Side-chain swaps in a nanobody against a bacterial hydrogenase subunit D domain protein

The target is a bacterial F420-non-reducing hydrogenase iron-sulfur subunit D domain-containing protein, or possibly one domain of it: MKFNTVPKLTLFHCLNSFEEPSSPIDGCEVKTVRMACSSMTKDVHLLRAFEAGADAVLVLVCPGKSCRHAEGSLRASKRVDYVKTILDSIGMDGRRLNIFNTTAKDKGAITKIIQNTLLDLQTLGPNPALNHLN

The starting binder is a nanobody (VHH): QVQLVESGGGLVQAGDSLRLSCAASGLTVGTSIVGWFRQAPGREREFVASIFAESGRAYGTDSVKGRFAISRDNAKNTMYLQMNSLKPEDTAVYYCAAVRFFEDGSTPLYWGQGTQVTVSS

Structure prediction before any mutation:
């Protein structure tokens, strides 16, 4: 399958992990979900983003002090790993979901993460749920 | 506890139709992600079709598009896989699966025991 429109990304983030740009990001449509602590993003939030049509989902976890940085990031990574297995089991491919430690000030790192996600989507294609069976 | 029970498998001829059922207890199919996998002899398990909990949107692998349809009957707490224009390469054990949503946000995955579908040429 090929994209009919630009890829759709959903970003779960906190105040310190991502700063929304003043202009749209070229080559994709980005929906942001700002949370007090993005390391607390739950399985259901991630799966619902794919149900809503996201082609890929990113969890951007700040290394900030308010999140118990090391422990929260580890637990969040384990949840993401589990949800990847769910995505495989529902025909979505777990490579559509990724988690990163980021700071909003490091725009170069965030740009690279988005660019790599778009490259992965060239192989993965659009969200399979858009290709209706019935 | 959660149980998923497949039925409707059997031996059929190429070109025939067959409807698989997956009756659920201990979870509600209408609020779960539900789907079908299959495993052919000598091959790895492969995804067949799934239906999302909220939207009810159904999708499936390319090899079954136009031939298979997935549905659910919330009153009977059962999901179905309607298989039309069956081919010998559809021969496999078919498993139903469900992802349940708990209030704490966890999403355990459950599997049925499988039902054999054999399509002879």
């Amino acid at each position: 399958m090929k994209f009919n429109t630009v890829p759709k990304l959903t970003l779960f983030h906190c105040l310190n992990s991502f700063e929304e740009p003043s202009s749209p990001i070229d080559g994709c449509e980005v929906k942001t979900v700002r949370m007090a602590c993005s390391s607390m993003t739950k399985d259901v939030h991630l799966l619902r983003a794919f149900e809503a049509g996201a082609d890929a989902v990113l969890v951007l976890v700040c290394p900030g002090k308010s999140c118990r940085h090391a422990e929260g990031s580890l637990r969040a990574s384990k949840r993401v790993d589990y949800v990847k297995t769910i995505l495989d089991s529902i025909g979505m491919d777990g490579r559509r979901l990724n988690i990163f430690n980021t700071t909003a000030k490091d725009k170069g790192a965030i740009t690279k993460i988005i660019q790599n996600t778009l490259l992965d989507l060239q192989t993965l294609g659009p969200n399979p749920a858009l290709n209706h069976l019935n | 506890q959660v149980q998923l029970v497949e039925s409707g498998g059997g031996l059929v001829q190429a070109g025939d139709s067959l409807r698989l059922s997956c009756a659920a207890s201990g979870l509600t199919v209408g609020t779960s992600i539900v789907g079908w996998f299959r495993q052919a002899p000598g091959r790895e398990r492969e995804f067949v079709a799934s239906i999302f909990a909220e939207s009810g949107r159904a999708y499936g692998t390319d090899s079954v598009k136009g031939r298979f349809a997935i549905s659910r009957d919330n009153a009977k707490n059962t999901m179905y896989l309607q298989m039309n224009s069956l081919k010998p390469e559809d021969t496999a054990v078919y498993y139903c699966a469900a992802v349940r949503f708990f209030e704490d946000g966890s999403t355990p995955l459950y599997w049925g025991q499988g039902t054999q579908v054999t399509v002879s040429s």

The site comprises helical target residues from Asp43 to Glu51 and from Tyr82 to Ile90, the adjoining loop residues Gly91 and Met92, and the C-terminal stretch from Pro128 to Asn134. Binder CDR2 lies against target Glu51, Met92 and the C-terminal stretch, while CDR3 meets target Asp43, Val44, Leu47, Tyr82 and Ile86. Numbering is sequential along each chain and follows no antibody scheme.

All structures and changes in binding described here are predictions, not measurements. Each variant is made from, and compared with, the best design so far, called the template.

Phe52Glu + Tyr59Ile + Asp104Leu ranks far lower than the starting template and has no reliable pose. In the template, binder Phe52 and Tyr59 both rest against target Met92 and Ala129, and Tyr59 hydrogen bonds to the backbone of target Ile90. Binder Asp104 only grazes target Lys42. Removing both rings and placing an acid beside target Glu51 probably accounts for much of the loss.

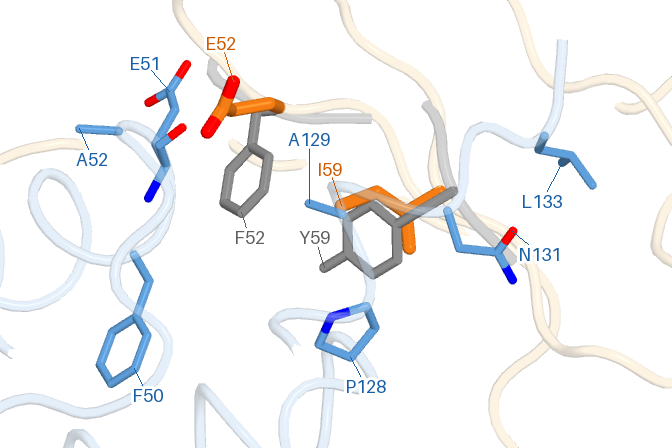
Phe52Glu and Tyr59Ile are overlaid on the template pose near target Glu51, Pro128 and Ala129, with old side chains gray, new ones orange and target residues blue. Each close-up shows one of several predicted models, with close polar atoms joined by dashes; some don't hold up in repeat predictions, and the text doesn't count them.

With Ile33Leu + Gly105Arg, computed binding goes down sharply. In CDR1, leucine touches target Ile90 as isoleucine does. In CDR3, Gly105 makes a backbone-to-backbone hydrogen bond with target Val44, whereas arginine merely brushes target Asp43. Binder Ser106 gains hydrogen bonds to that aspartate, but Thr107 loses one and CDR2 loses some packing. The loop may need glycine to approach the helix closely.

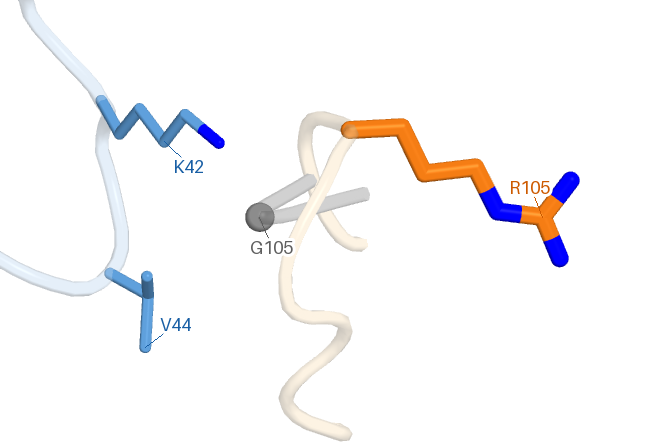
Gly105Arg is shown with target Lys42 and Val44.

Ser55Thr leaves the ranking about the same, and the template keeps serine. Either CDR2 residue lies against target Glu51 and hydrogen bonds to it through backbone and side chain. The hydroxyl is preserved, and the extra methyl group appears to add nothing.

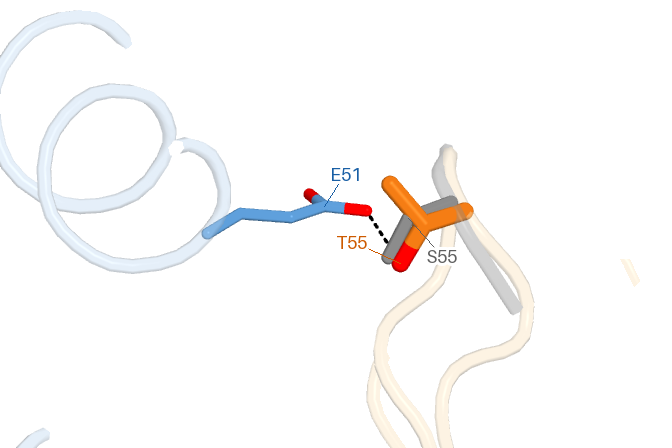
Ser55Thr is shown beside target Glu51.

Arg57Phe + Tyr59Lys + Phe101Ala ranks far lower, and its placement on the target is uncertain. Phenylalanine cannot supply the side-chain hydrogen bond from binder Arg57 to the backbone of target Glu51. Lysine brings charge to the largely nonpolar surroundings of binder Tyr59, and alanine is probably too short to cover target Val44 and Leu47 as Phe101 does. Any of these could contribute.

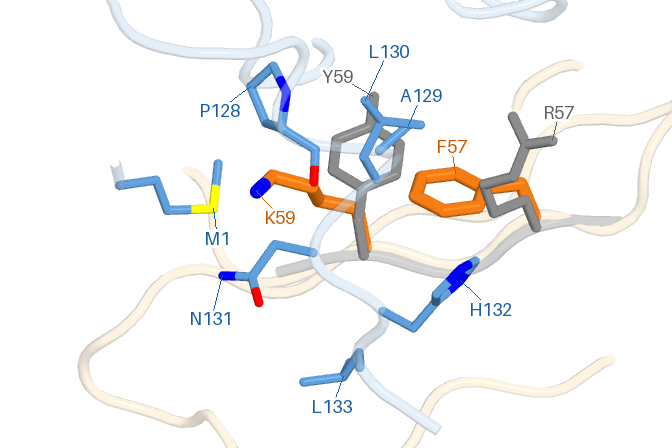
Arg57Phe and Tyr59Lys are overlaid on the template pose near target Pro128, Ala129 and His132.

Computed binding goes far down for Gly56Glu + Arg57Lys + Val99Asn, which yields no dependable model of the complex. Binder Gly56 just reaches target Glu51, so a glutamate there may be repelled, and lysine may not reproduce the hydrogen bond of Arg57. Asparagine puts a polar amide where binder Val99 meets the hydrocarbon side chain of target Ile86.

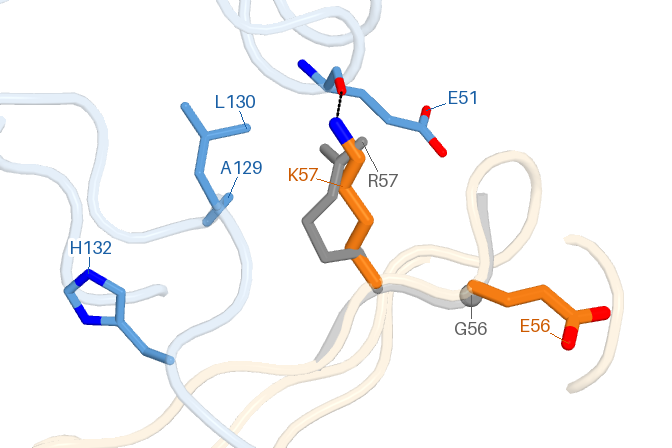
Gly56Glu and Arg57Lys appear with target Glu51, Ala129 and His132.

Phe52Tyr + Tyr59Gln + Leu109Pro ranks far below the template, with no trustworthy pose. The CDR2 swaps add a hydroxyl to one ring and remove the other. Binder Leu109 normally leans on target Ile86 and Ser89 while its backbone hydrogen bonds to target Tyr82. Proline restricts the backbone and lacks an amide hydrogen, so it could disturb both interactions.

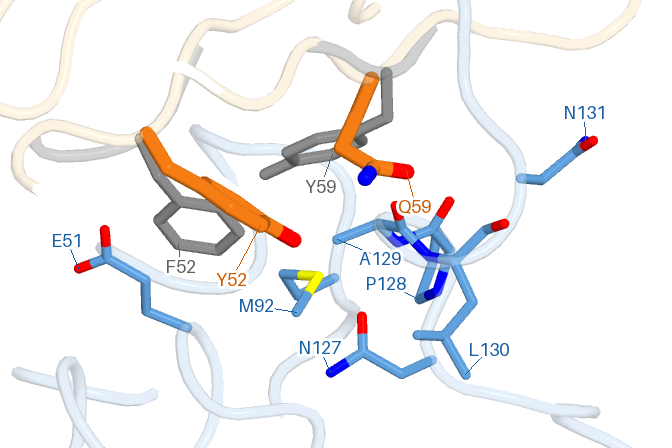
Phe52Tyr and Tyr59Gln are overlaid on the template pose near target Glu51, Met92 and Ala129.

For Val99Ile + Thr107Ser, computed binding goes down steeply, and the binder cannot be placed with confidence. Binder Thr107 hydrogen bonds to target Asp43 and sits against target Leu47. Serine retains the hydroxyl but gives up a methyl group, while isoleucine adds bulk next to target Ile86. So large a response to conservative swaps suggests that CDR3 fits tightly here.

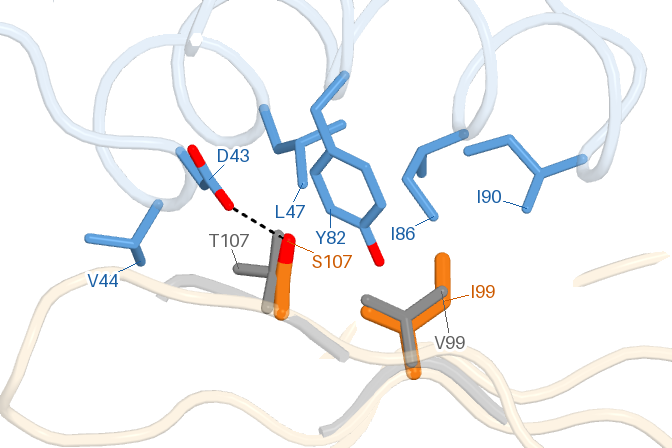
Val99Ile and Thr107Ser are shown among target Asp43, Leu47, Tyr82 and Ile86.

Val99Ile + Phe101Trp also ranks far lower and lacks a reliable pose. Both swaps enlarge CDR3 side chains that already touch the target, Val99 at target Ile86 and Phe101 at target Val44 and Leu47, so crowding is plausible. Val99Ile is shared with the previous variant, which makes it a suspect, but it is not tested alone.

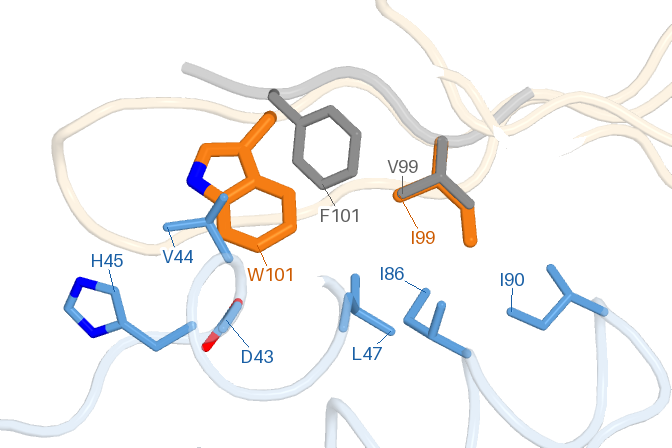
Val99Ile and Phe101Trp are overlaid on the template pose near target Val44, Leu47 and Ile86.

Tyr59Thr + Gly105Phe sends computed binding far down and leaves the pose unresolved. Threonine is probably too short to span target Ile90, Met92, Pro128 and Ala129 as tyrosine does. Phenylalanine, like arginine earlier, adds a large side chain where the binder backbone bonds to target Val44.

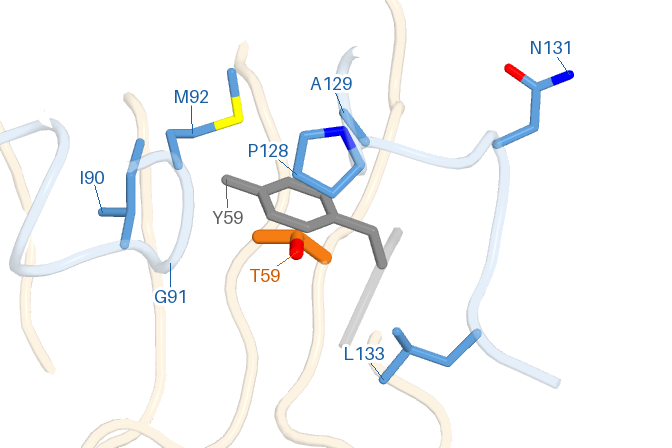
Tyr59Thr is shown with target Ile90, Met92, Pro128 and Ala129.

The variant Phe52Tyr + Ser106Leu ranks far lower, again without a dependable structure. Binder Ser106 has only marginal contact with target Asp43, whereas Phe52 is set against target Glu51, Met92 and Ala129. Burying a hydroxyl there may be costly, although an effect of leucine on the CDR3 loop cannot be excluded.

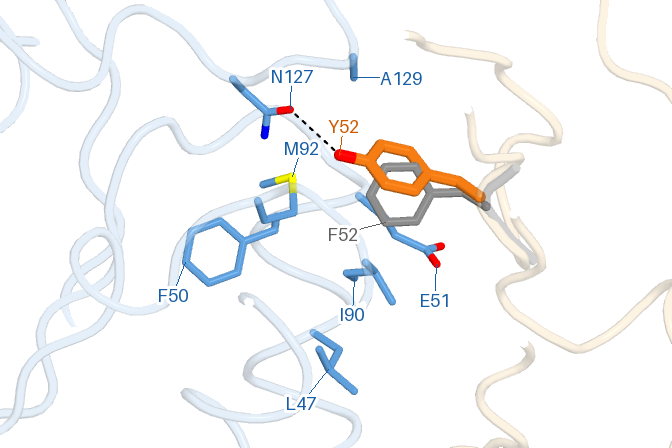
Phe52Tyr appears among target Phe50, Glu51, Met92 and Ala129.

Gly30Ser + Tyr59Trp ranks higher and becomes the template. Binder position 30 has no lasting target contact with either residue. Tryptophan keeps the hydrogen bond to the backbone of target Ile90 and the packing against target Ile90, Met92, Pro128 and Ala129. Elsewhere, binder Phe52, Phe101 and Thr107 gain contact with target Phe50, Arg48 and Val44, respectively, while binder Arg57 leaves target His132 and binder Lys65 loses its hydrogen bond to target Asn131. Unlike the earlier replacements for Tyr59, tryptophan is both aromatic and a hydrogen bond donor. It is the likelier source of the gain, though the swaps are not separated.

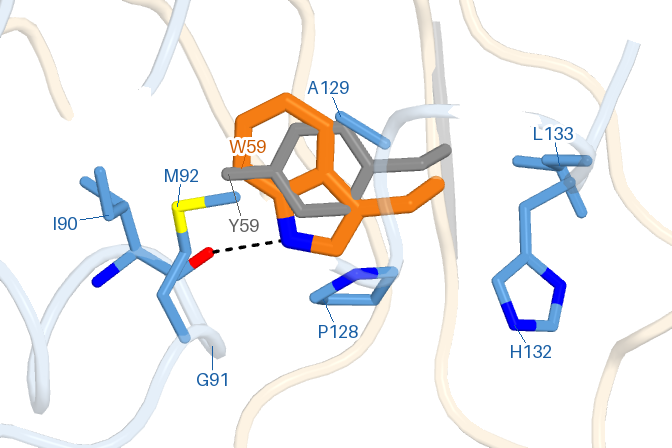
Tyr59Trp is shown with target Ile90, Gly91, Met92, Pro128 and Ala129.

With Ile33Leu + Glu54Asp, computed binding goes down. Leucine again maintains contact with target Ile90. Aspartate keeps the salt bridge to target Arg48 and the backbone hydrogen bond to target Glu51, but the shorter side chain loses its packing against both and holds its negative charge near that glutamate. Repulsion is a reasonable explanation, but Ile33Leu, now present in two lower-ranked variants, may share the responsibility.

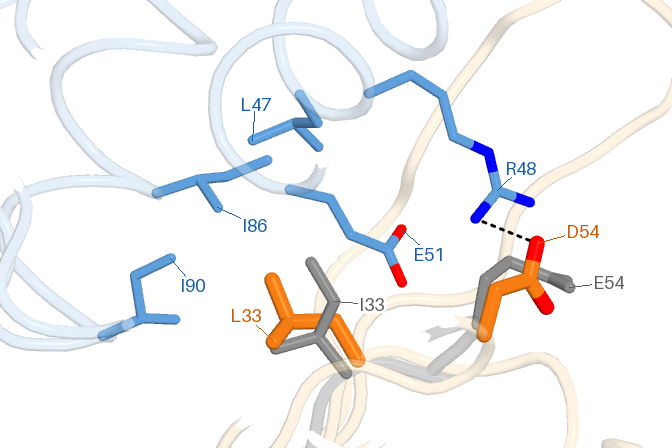
Ile33Leu and Glu54Asp appear with target Arg48, Glu51 and Ile90.

Computed binding goes up with Phe102Leu, and the swap is carried forward. Neither side chain at this CDR3 position touches the target consistently. The new contacts arise elsewhere: binder Ser50 meets target Ile90, binder Arg57 returns to target His132, and the backbone of binder Thr107 hydrogen bonds to target Asp43. The effect is presumably indirect, perhaps through the shape of the loop.

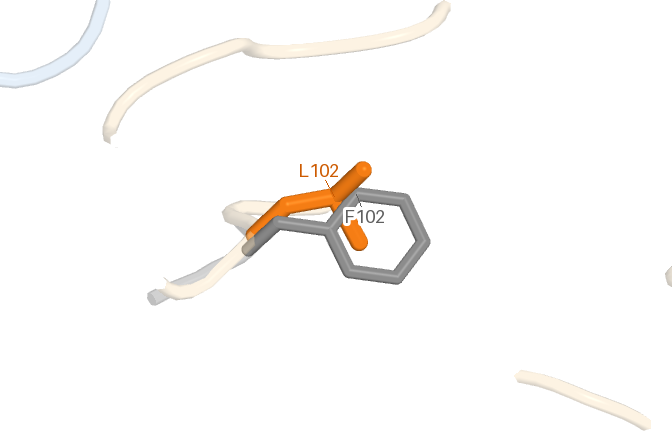
Phe102Leu is shown with no target residue near enough to draw.

Asp104Tyr ranks lower than this template. Both residues only skim target Lys42, so the ring gains no useful contact. Further along CDR3, Leu109 loses its backbone hydrogen bond to target Tyr82 and its contact with target Ser89, suggesting that a peripheral swap can shift the rest of the loop.

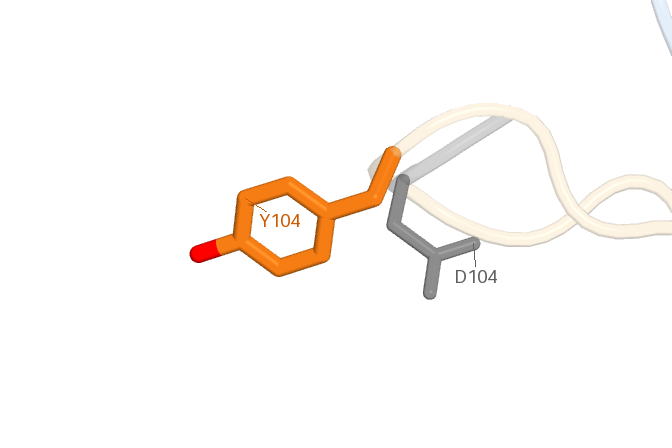
Asp104Tyr is shown alone, with the target out of drawing range.

Thr31Ser + Glu54Arg + Pro108Lys ranks higher, and all three swaps enter the template. Binder Glu54 lies against target Arg48 and Glu51 in the preceding template. Arginine forms a salt bridge with target Glu51 and still packs against target Arg48, despite their like charges. Binder Ser31 comes into faint contact with that target arginine, and position 108 remains at the fringe of target Tyr82. Binder Trp59 adds a hydrogen bond to the backbone of target Gly91, while binder Arg57, Thr107 and Leu109 lose interactions with target Ala129, Leu47 and Tyr82, respectively. The new salt bridge is the most direct explanation, but no variant isolates it.

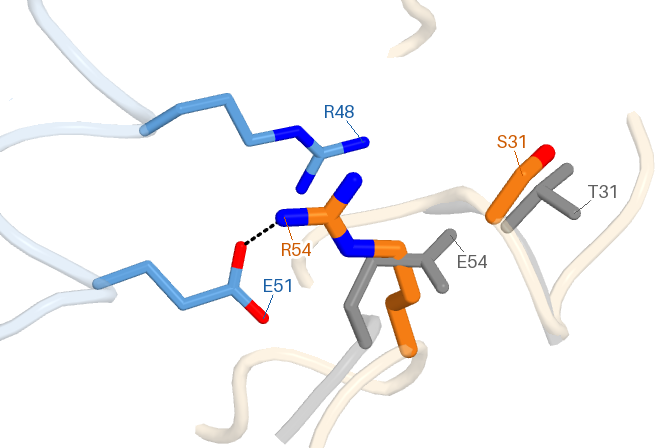
Thr31Ser and Glu54Arg are shown with target Arg48 and Glu51.

Computed binding is essentially unchanged by Ser106Asp, which is not retained. Serine makes little contact with target Asp43, and aspartate puts a like charge close to it. The lack of a clear penalty may reflect exposure to solvent or compensation from nearby target Lys42.

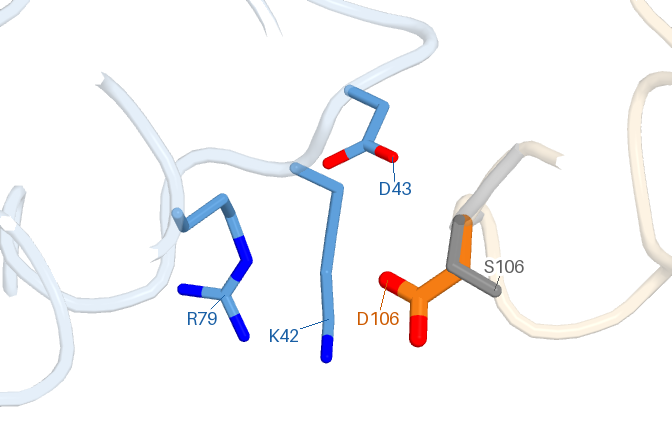
Ser106Asp appears near target Lys42, Asp43 and Arg79.

Phe101Ile ranks about level with the template, so phenylalanine stays. The ring covers target Val44, Leu47 and Arg48, whereas isoleucine reaches only the first of these. The contacts do not explain why this loss of packing costs so little.

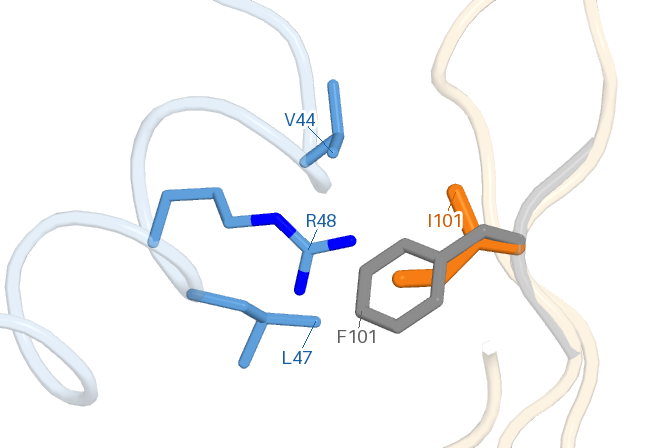
Phe101Ile is shown with target Val44, Leu47 and Arg48.

The best design overall carries Gly30Ser + Thr31Ser + Glu54Arg + Tyr59Trp + Phe102Leu + Pro108Lys. It ranks far higher than the start, and its interface is predicted with confidence. Its sequence is: QVQLVESGGGLVQAGDSLRLSCAASGLTVSSSIVGWFRQAPGREREFVASIFARSGRAWGTDSVKGRFAISRDNAKNTMYLQMNSLKPEDTAVYYCAAVRFLEDGSTKLYWGQGTQVTVSS

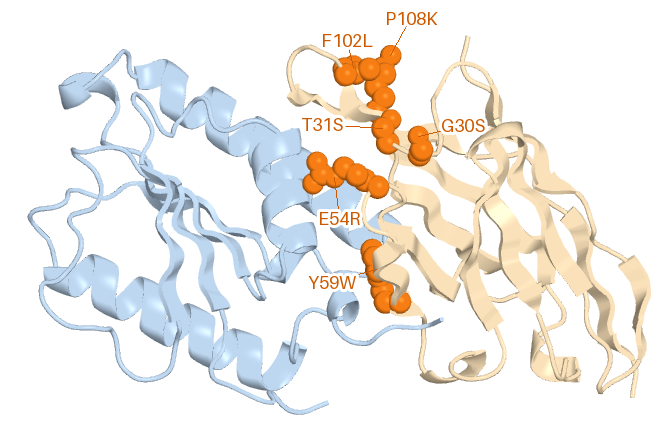
The final complex is shown with the target pale blue, the binder pale orange and the side chains that differ from the start as orange spheres.

The predictions favor a binder that covers target Ile90, Met92, Pro128 and Ala129 with aromatic CDR2 side chains: phenylalanine at 52 and, at 59, a large ring that donates a hydrogen bond, as tryptophan does. Binder Ile33, Phe37 and Phe47 extend this cover around target Ser89 to Gly91. Facing target Glu51, the favored design has arginine at 54 for a salt bridge, a small hydroxyl residue at 55 and Arg57 reaching the target backbone. In CDR3, it keeps Val99 and Leu109 against target Ile86, a hydrophobic phenylalanine at 101 over target Val44, where isoleucine serves about as well, and the hydrogen bonds of Gly105 and Thr107 around target Asp43. Leucine is preferred to phenylalanine at 102, despite lying outside the interface.

The predictions disfavor tyrosine at binder position 104. They also argue against losing the rings at 52 and 59, adding a hydroxyl at 52, adding bulk at 99 or 105, and placing leucine at 33 or aspartate at 54, although these cautions rest on combined swaps whose individual costs are unknown.